A methionine next to the biotin-carrying lysine is the landmark of this site on the biotin carboxyl carrier protein subunit of acetyl-CoA carboxylase from Actinomycetes. The binder is a nanobody, and both chains are numbered sequentially, without an antibody numbering scheme.

Target: PLAPLAAALADASTRAGRFGGWRNLPSQPQVKRYAMAGEEHEVRYHHTRTGLTADGVRVVHADAERVVLETDGVRRRFDIARHGDRIHVNATALTALPRFPDPTTQHAPGSLLAPMPGTVVRVAEGLTEGATVQAGQPLLWLEAMKMEHRITAPSTGTLAELNAVPGQQVTVGSLLAVVQAT

Starting nanobody: QVQLQESGGGLVQPGGSLRLSCAASGDISRFNMIGWYRQAPGHQRELVAVKMIYSPPNYTESVKGRFTISRDNARKMVYLQMNSLKPEDTAVYYCNAIYIYRYGGKYGYPEYWGQGTQVTVSS

That methionine, target M147, lies against the nanobody's framework and CDR2. CDR2 also follows the target strand running through T152, while CDR1 and CDR3 meet the loop around target F100 and P101. All structures are predicted, and each effect comes from comparing computed interfaces rather than from measurement. Every step is judged against the parent, the best design up to that point.

## Step 1: positions 31, 54 and 103

F31L, Y54L and Y103F together leave predicted affinity about the same. The pose shifts: CDR1 residue 31 loses target F100, and CDR3 residue 103 moves from target L97 to E40. In CDR2, leucine keeps the tyrosine's contacts with target L112 and P154 and its backbone hydrogen bonds to T152, and adds I151. Another sizeable nonpolar side chain seems acceptable there. The parent is unchanged.

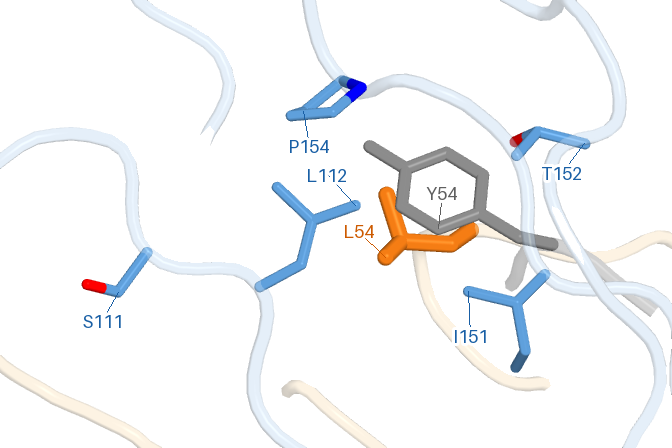
Y54L near target L112, I151, T152 and P154, with the old side chain gray, the new one orange and target residues blue. In every panel, a dashed line is a polar contact in that particular model; only those that persist from model to model count as bonds in the text.

## Step 2: positions 32, 54 and 102

The combination of N32Y, Y54I and R102N is disfavored by the calculation. No reliable binding geometry emerges, so the new contacts cannot be read. In the parent, N32 has no stable partner, Y54 rests on target L112 and P154, and R102 meets target Q106. Any of the mutations could be responsible, and none is kept.

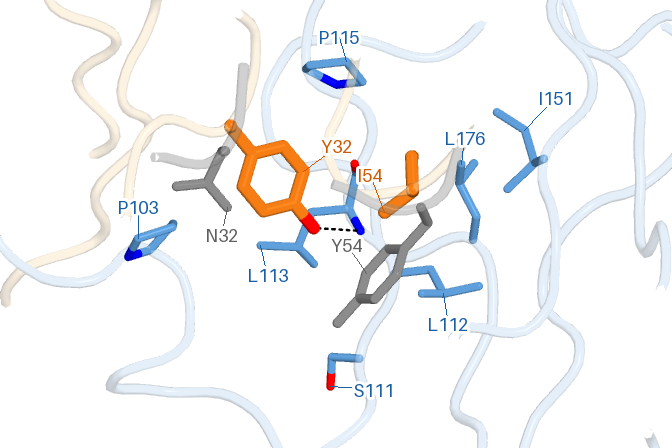
Y54I and N32Y, with target L112, L113, P115 and I151.

## Step 3: positions 59 and 110

With Y59T and P110Y, predicted affinity rises sharply. CDR2 residue 59 only grazes target M147, before and after. In CDR3, the proline has no consistent contact, whereas the tyrosine lies against target R99 and hydrogen-bonds to the backbone of P98. Replacing proline may also free the loop to rearrange. The pose shifts and the mutations arrive together, so neither can take the credit alone. Both enter the new parent.

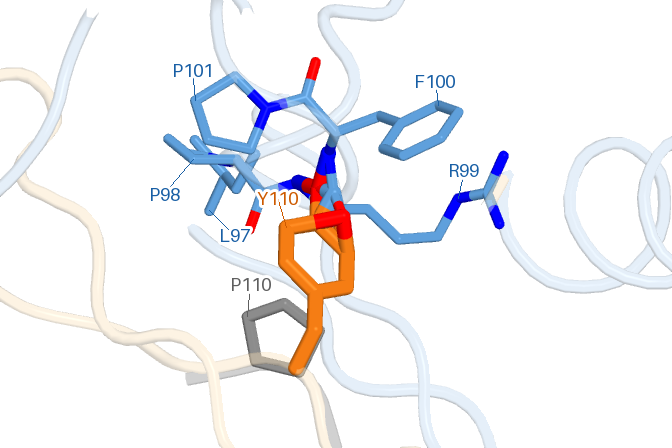
P110Y beside target L97 to P101, with the old binder overlaid on the new pose.

## Step 4: position 54

Y54R is expected to reduce affinity greatly. Arginine keeps the contacts with target L112 and P154 and the backbone hydrogen bonds to T152, so the contacts alone do not explain the drop. A plausible cause is the cost of putting a flexible, charged side chain on a nonpolar patch. Y54 stays.

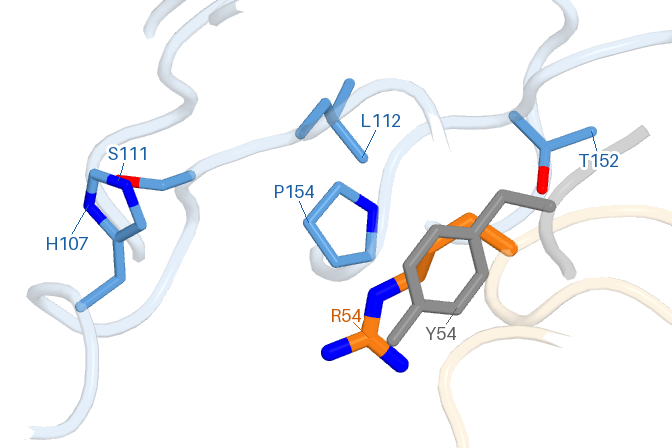
Y54R among target H107, S111, L112, T152 and P154.

## Step 5: position 32

Predicted affinity falls with N32W. The CDR1 asparagine only brushes target P115, while tryptophan touches target H107, L113 and P115 and hydrogen-bonds to the L113 backbone. The added contact brings no benefit, perhaps because so large a ring crowds the space between the chains. The mutation is dropped.

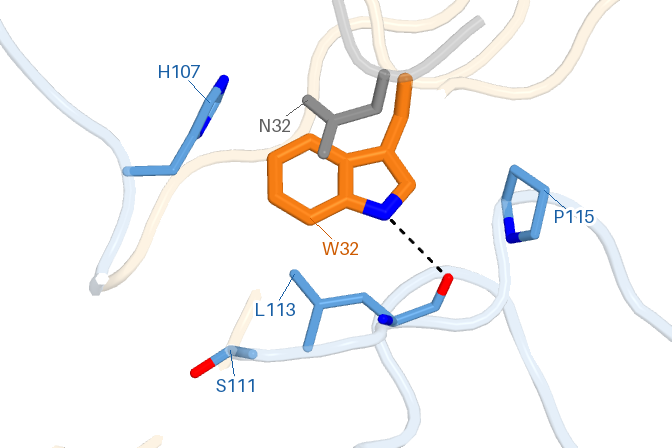
N32W with target H107, S111, L113 and P115.

## Step 6: positions 58, 99 and 103

N58T, Y99H and Y103A are strongly disfavored by the calculation. In CDR2, N58 hydrogen-bonds to target H149 and the E148 backbone; the shorter threonine touches target M147 and H149 but forms neither bond. In CDR3, residue 99 trades target P101 for F100 as the pose moves, and alanine at 103 gives up target L97 and P98. Both polar and nonpolar losses may contribute. The parent stands.

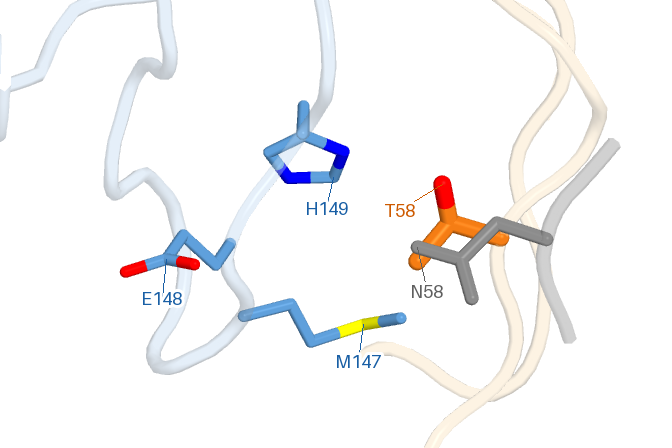
N58T next to target M147, E148 and H149.

## Step 7: position 53

I53E is expected to enhance affinity. This CDR2 isoleucine has no lasting contact with the target, but glutamate hydrogen-bonds to target H107. A carboxylate is a good acceptor for a histidine NH, and since this is the only mutation, the new bond is the likely source of the gain. E53 is carried forward.

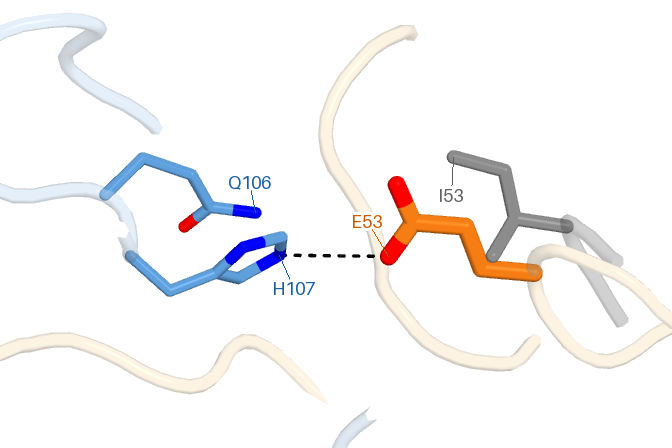
I53E with target Q106 and H107.

## Step 8: position 32

N32V makes little difference to predicted affinity. In the current parent, N32 hydrogen-bonds to target H107. Valine replaces that bond with nonpolar contact to target H107 and P115, and binder I100 loses target G173. The exchange appears even, suggesting that a compact residue fits here with or without the bond. N32 remains.

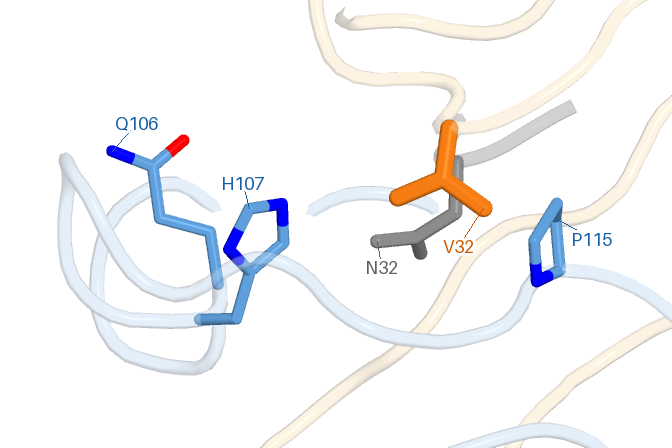
N32V near target Q106, H107 and P115.

## Step 9: positions 31, 59 and 109

Together, F31I, T59Y and Y109H lower predicted affinity. Residue 31 loses a faint contact with target P101, and the restored Y59 still only skims target M147. In CDR3, histidine at 109 keeps target V172 but lacks the backbone hydrogen bond to target R33. Binder Y99 and R102 gain target R99 and Q106 respectively, while framework L47 loses target M116. The cost cannot be pinned on one mutation, and all are discarded.

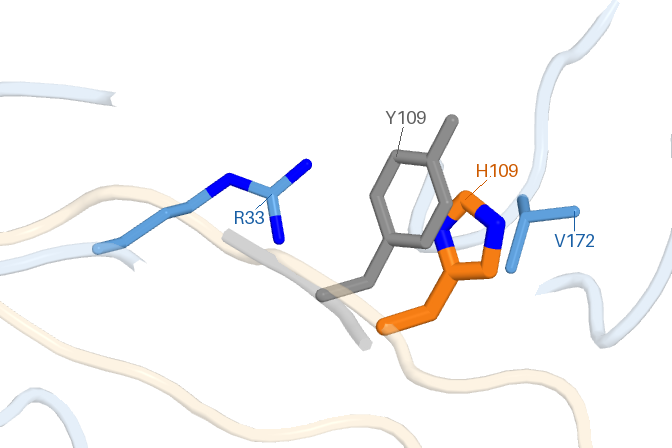
Y109H with target R33 and V172.

## Step 10: positions 55 and 112

Predicted affinity falls steeply with S55I and Y112V. In CDR2, a serine hydrogen bond to the target R150 backbone gives way to isoleucine contact with target I151. At the end of CDR3, valine loses the tyrosine's light touch on target R99 and F100.

Although binder Y107 gains target G173, binder M33 loses target P115, binder M52 loses target M116, and binder Y110 loses its bond to target P98. A bulky, branched residue at 55 may unsettle the loop, though Y112V could matter as much. Neither is kept.

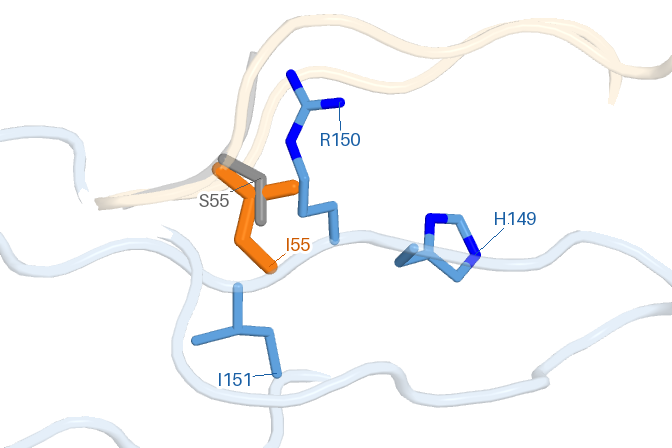
S55I alongside target H149, R150 and I151.

## Step 11: position 110

After Y110H, predicted affinity is essentially unchanged. In this parent the tyrosine contacts target K32, R33, P98 and R99 and hydrogen-bonds to the target backbone at L97 and P98. Histidine merely brushes target R99. The contacts do not explain why so much can go at no evident cost, and the gain in step 3 may owe less to them than it seemed. Y110 is retained.

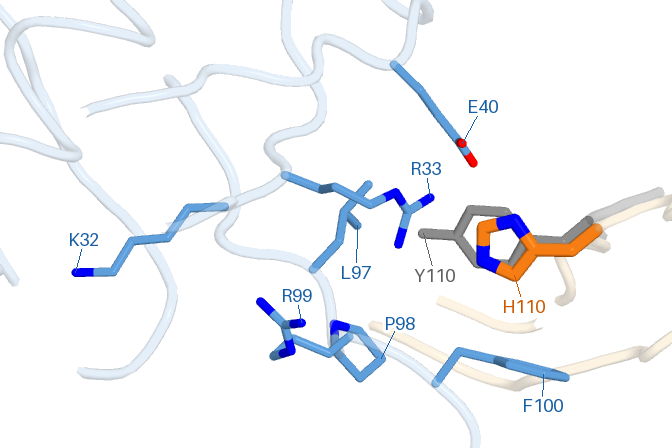
Y110H with target K32, R33 and L97 to F100.

## Step 12: position 31

The calculation is indifferent to F31L. Phenylalanine is only just in reach of target P101, and leucine settles against it more fully. This CDR1 position apparently accepts either nonpolar residue. The parent keeps F31.

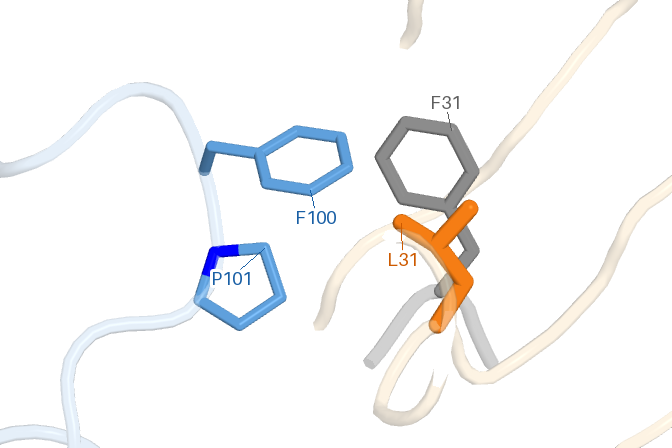
F31L beside target F100 and P101.

## Step 13: positions 27, 98 and 99

D27I, I98Q and Y99F are expected to reduce affinity markedly. CDR1 residue 27 loses its slight contact with target F100 and P101, while glutamine at CDR3 position 98 gains a hydrogen bond to the target P115 backbone. Phenylalanine at 99 keeps target P101 but loses F100, along with the tyrosine's hydrogen bonds to target T105 and the D102 backbone.

Other contacts reshuffle, with binder M33 and L47 losing target P115 and M116 respectively. The missing hydroxyl is a reasonable suspect, but it is not tested alone. The set is rejected.

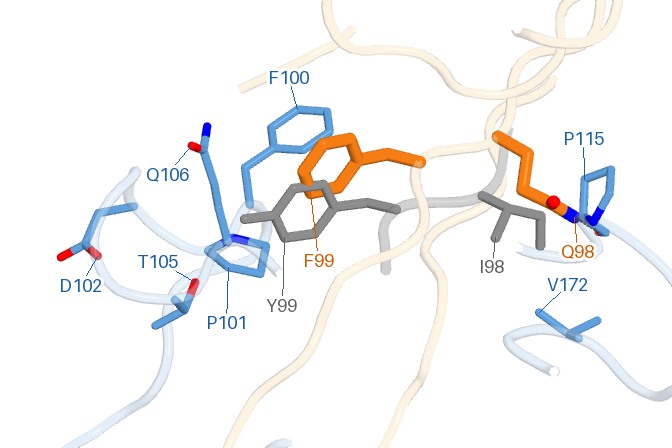
Y99F and I98Q, with target F100, P101, D102, T105 and P115.

## Step 14: positions 32, 33 and 55

N32S, M33A and S55G are favored by the calculation. In CDR1, serine gives up the hydrogen bond to target H107, and alanine keeps target P115 but not M116. Glycine at 55 drops the bond to the target R150 backbone, so losing that bond is unlikely to explain step 10 by itself.

Binder Y54 exchanges one hydrogen bond to target T152 for one to the target G110 backbone, framework T60 gains target M147, and binder I100 loses target G173. Smaller side chains may let the loops seat more comfortably, though their separate effects are unknown. All three join the parent.

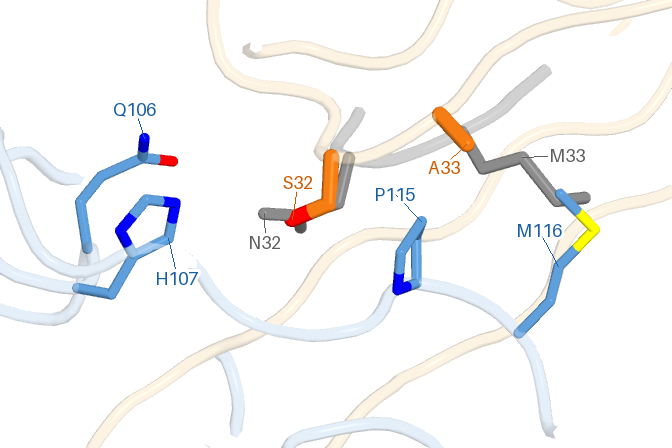
M33A and N32S near target Q106, H107, P115 and M116.

## Step 15: positions 54, 98 and 109

Y54N, I98F and Y109F bring a large fall in predicted affinity. Asparagine keeps target L112, P154 and the backbone pairing with T152, but loses H107 and the bond to G110. Phenylalanine at 98 extends onto target M116, P117 and V172, while phenylalanine at 109 keeps V172 without the backbone bond to target R33.

Binder residues 32 and 33 gain contact around target P115 and M116, but binder L47, T60 and R102 each lose a partner. A polar residue at 54 may be costly, as step 4 suggests, though the other mutations share the suspicion. None is adopted.

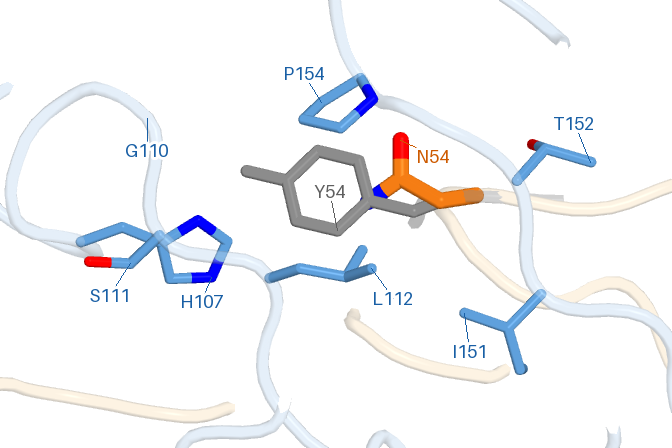
Y54N among target H107, G110, L112, T152 and P154.

## The resulting design

The best design is that of step 14, carrying N32S, M33A, I53E, S55G, Y59T and P110Y. Its predicted affinity is far above that of the starting nanobody, and its interface is modelled with confidence.

Final nanobody: QVQLQESGGGLVQPGGSLRLSCAASGDISRFSAIGWYRQAPGHQRELVAVKMEYGPPNTTESVKGRFTISRDNARKMVYLQMNSLKPEDTAVYYCNAIYIYRYGGKYGYYEYWGQGTQVTVSS

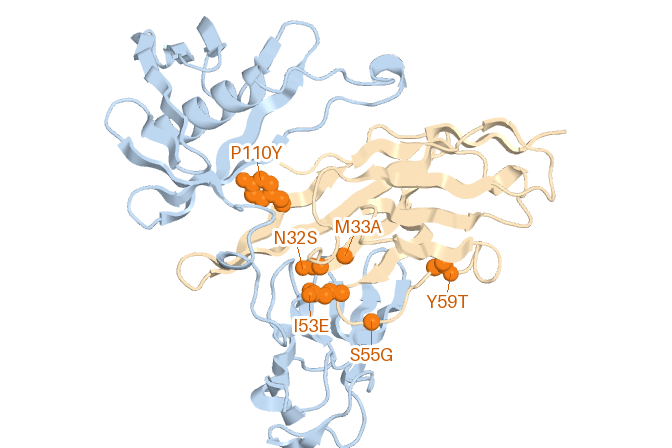
The final complex, with the target pale blue, the binder pale orange and side chains that differ from the start as orange spheres.

## What the target wants

In CDR2, the predictions favor a hydrogen-bond acceptor at 53 facing target H107, and a large, mostly nonpolar residue at 54 covering target L112 and P154 while its backbone pairs with T152. These positions have the clearest single-mutation evidence. Binder N58 bonds to target E148 and H149, and binder L47, V50, M52 and T60 cover the patch formed by target M116, M145 and M147.

In CDR3, the modelled interface relies on tyrosines at 99, 101, 103, 109 and 110, spread over target R33, L97, P98, F100, T105 and V172. Histidine is tolerated at 110, as is leucine at CDR1 position 31. Small residues at 32, 33 and 55 are favored as a group, as is the pairing of T59 with Y110.

The predictions argue against arginine at 54 and tryptophan at 32. Less certainly, since these come only in combinations, they disfavor asparagine at 54, isoleucine at 55, and replacing N58, Y99 or Y109.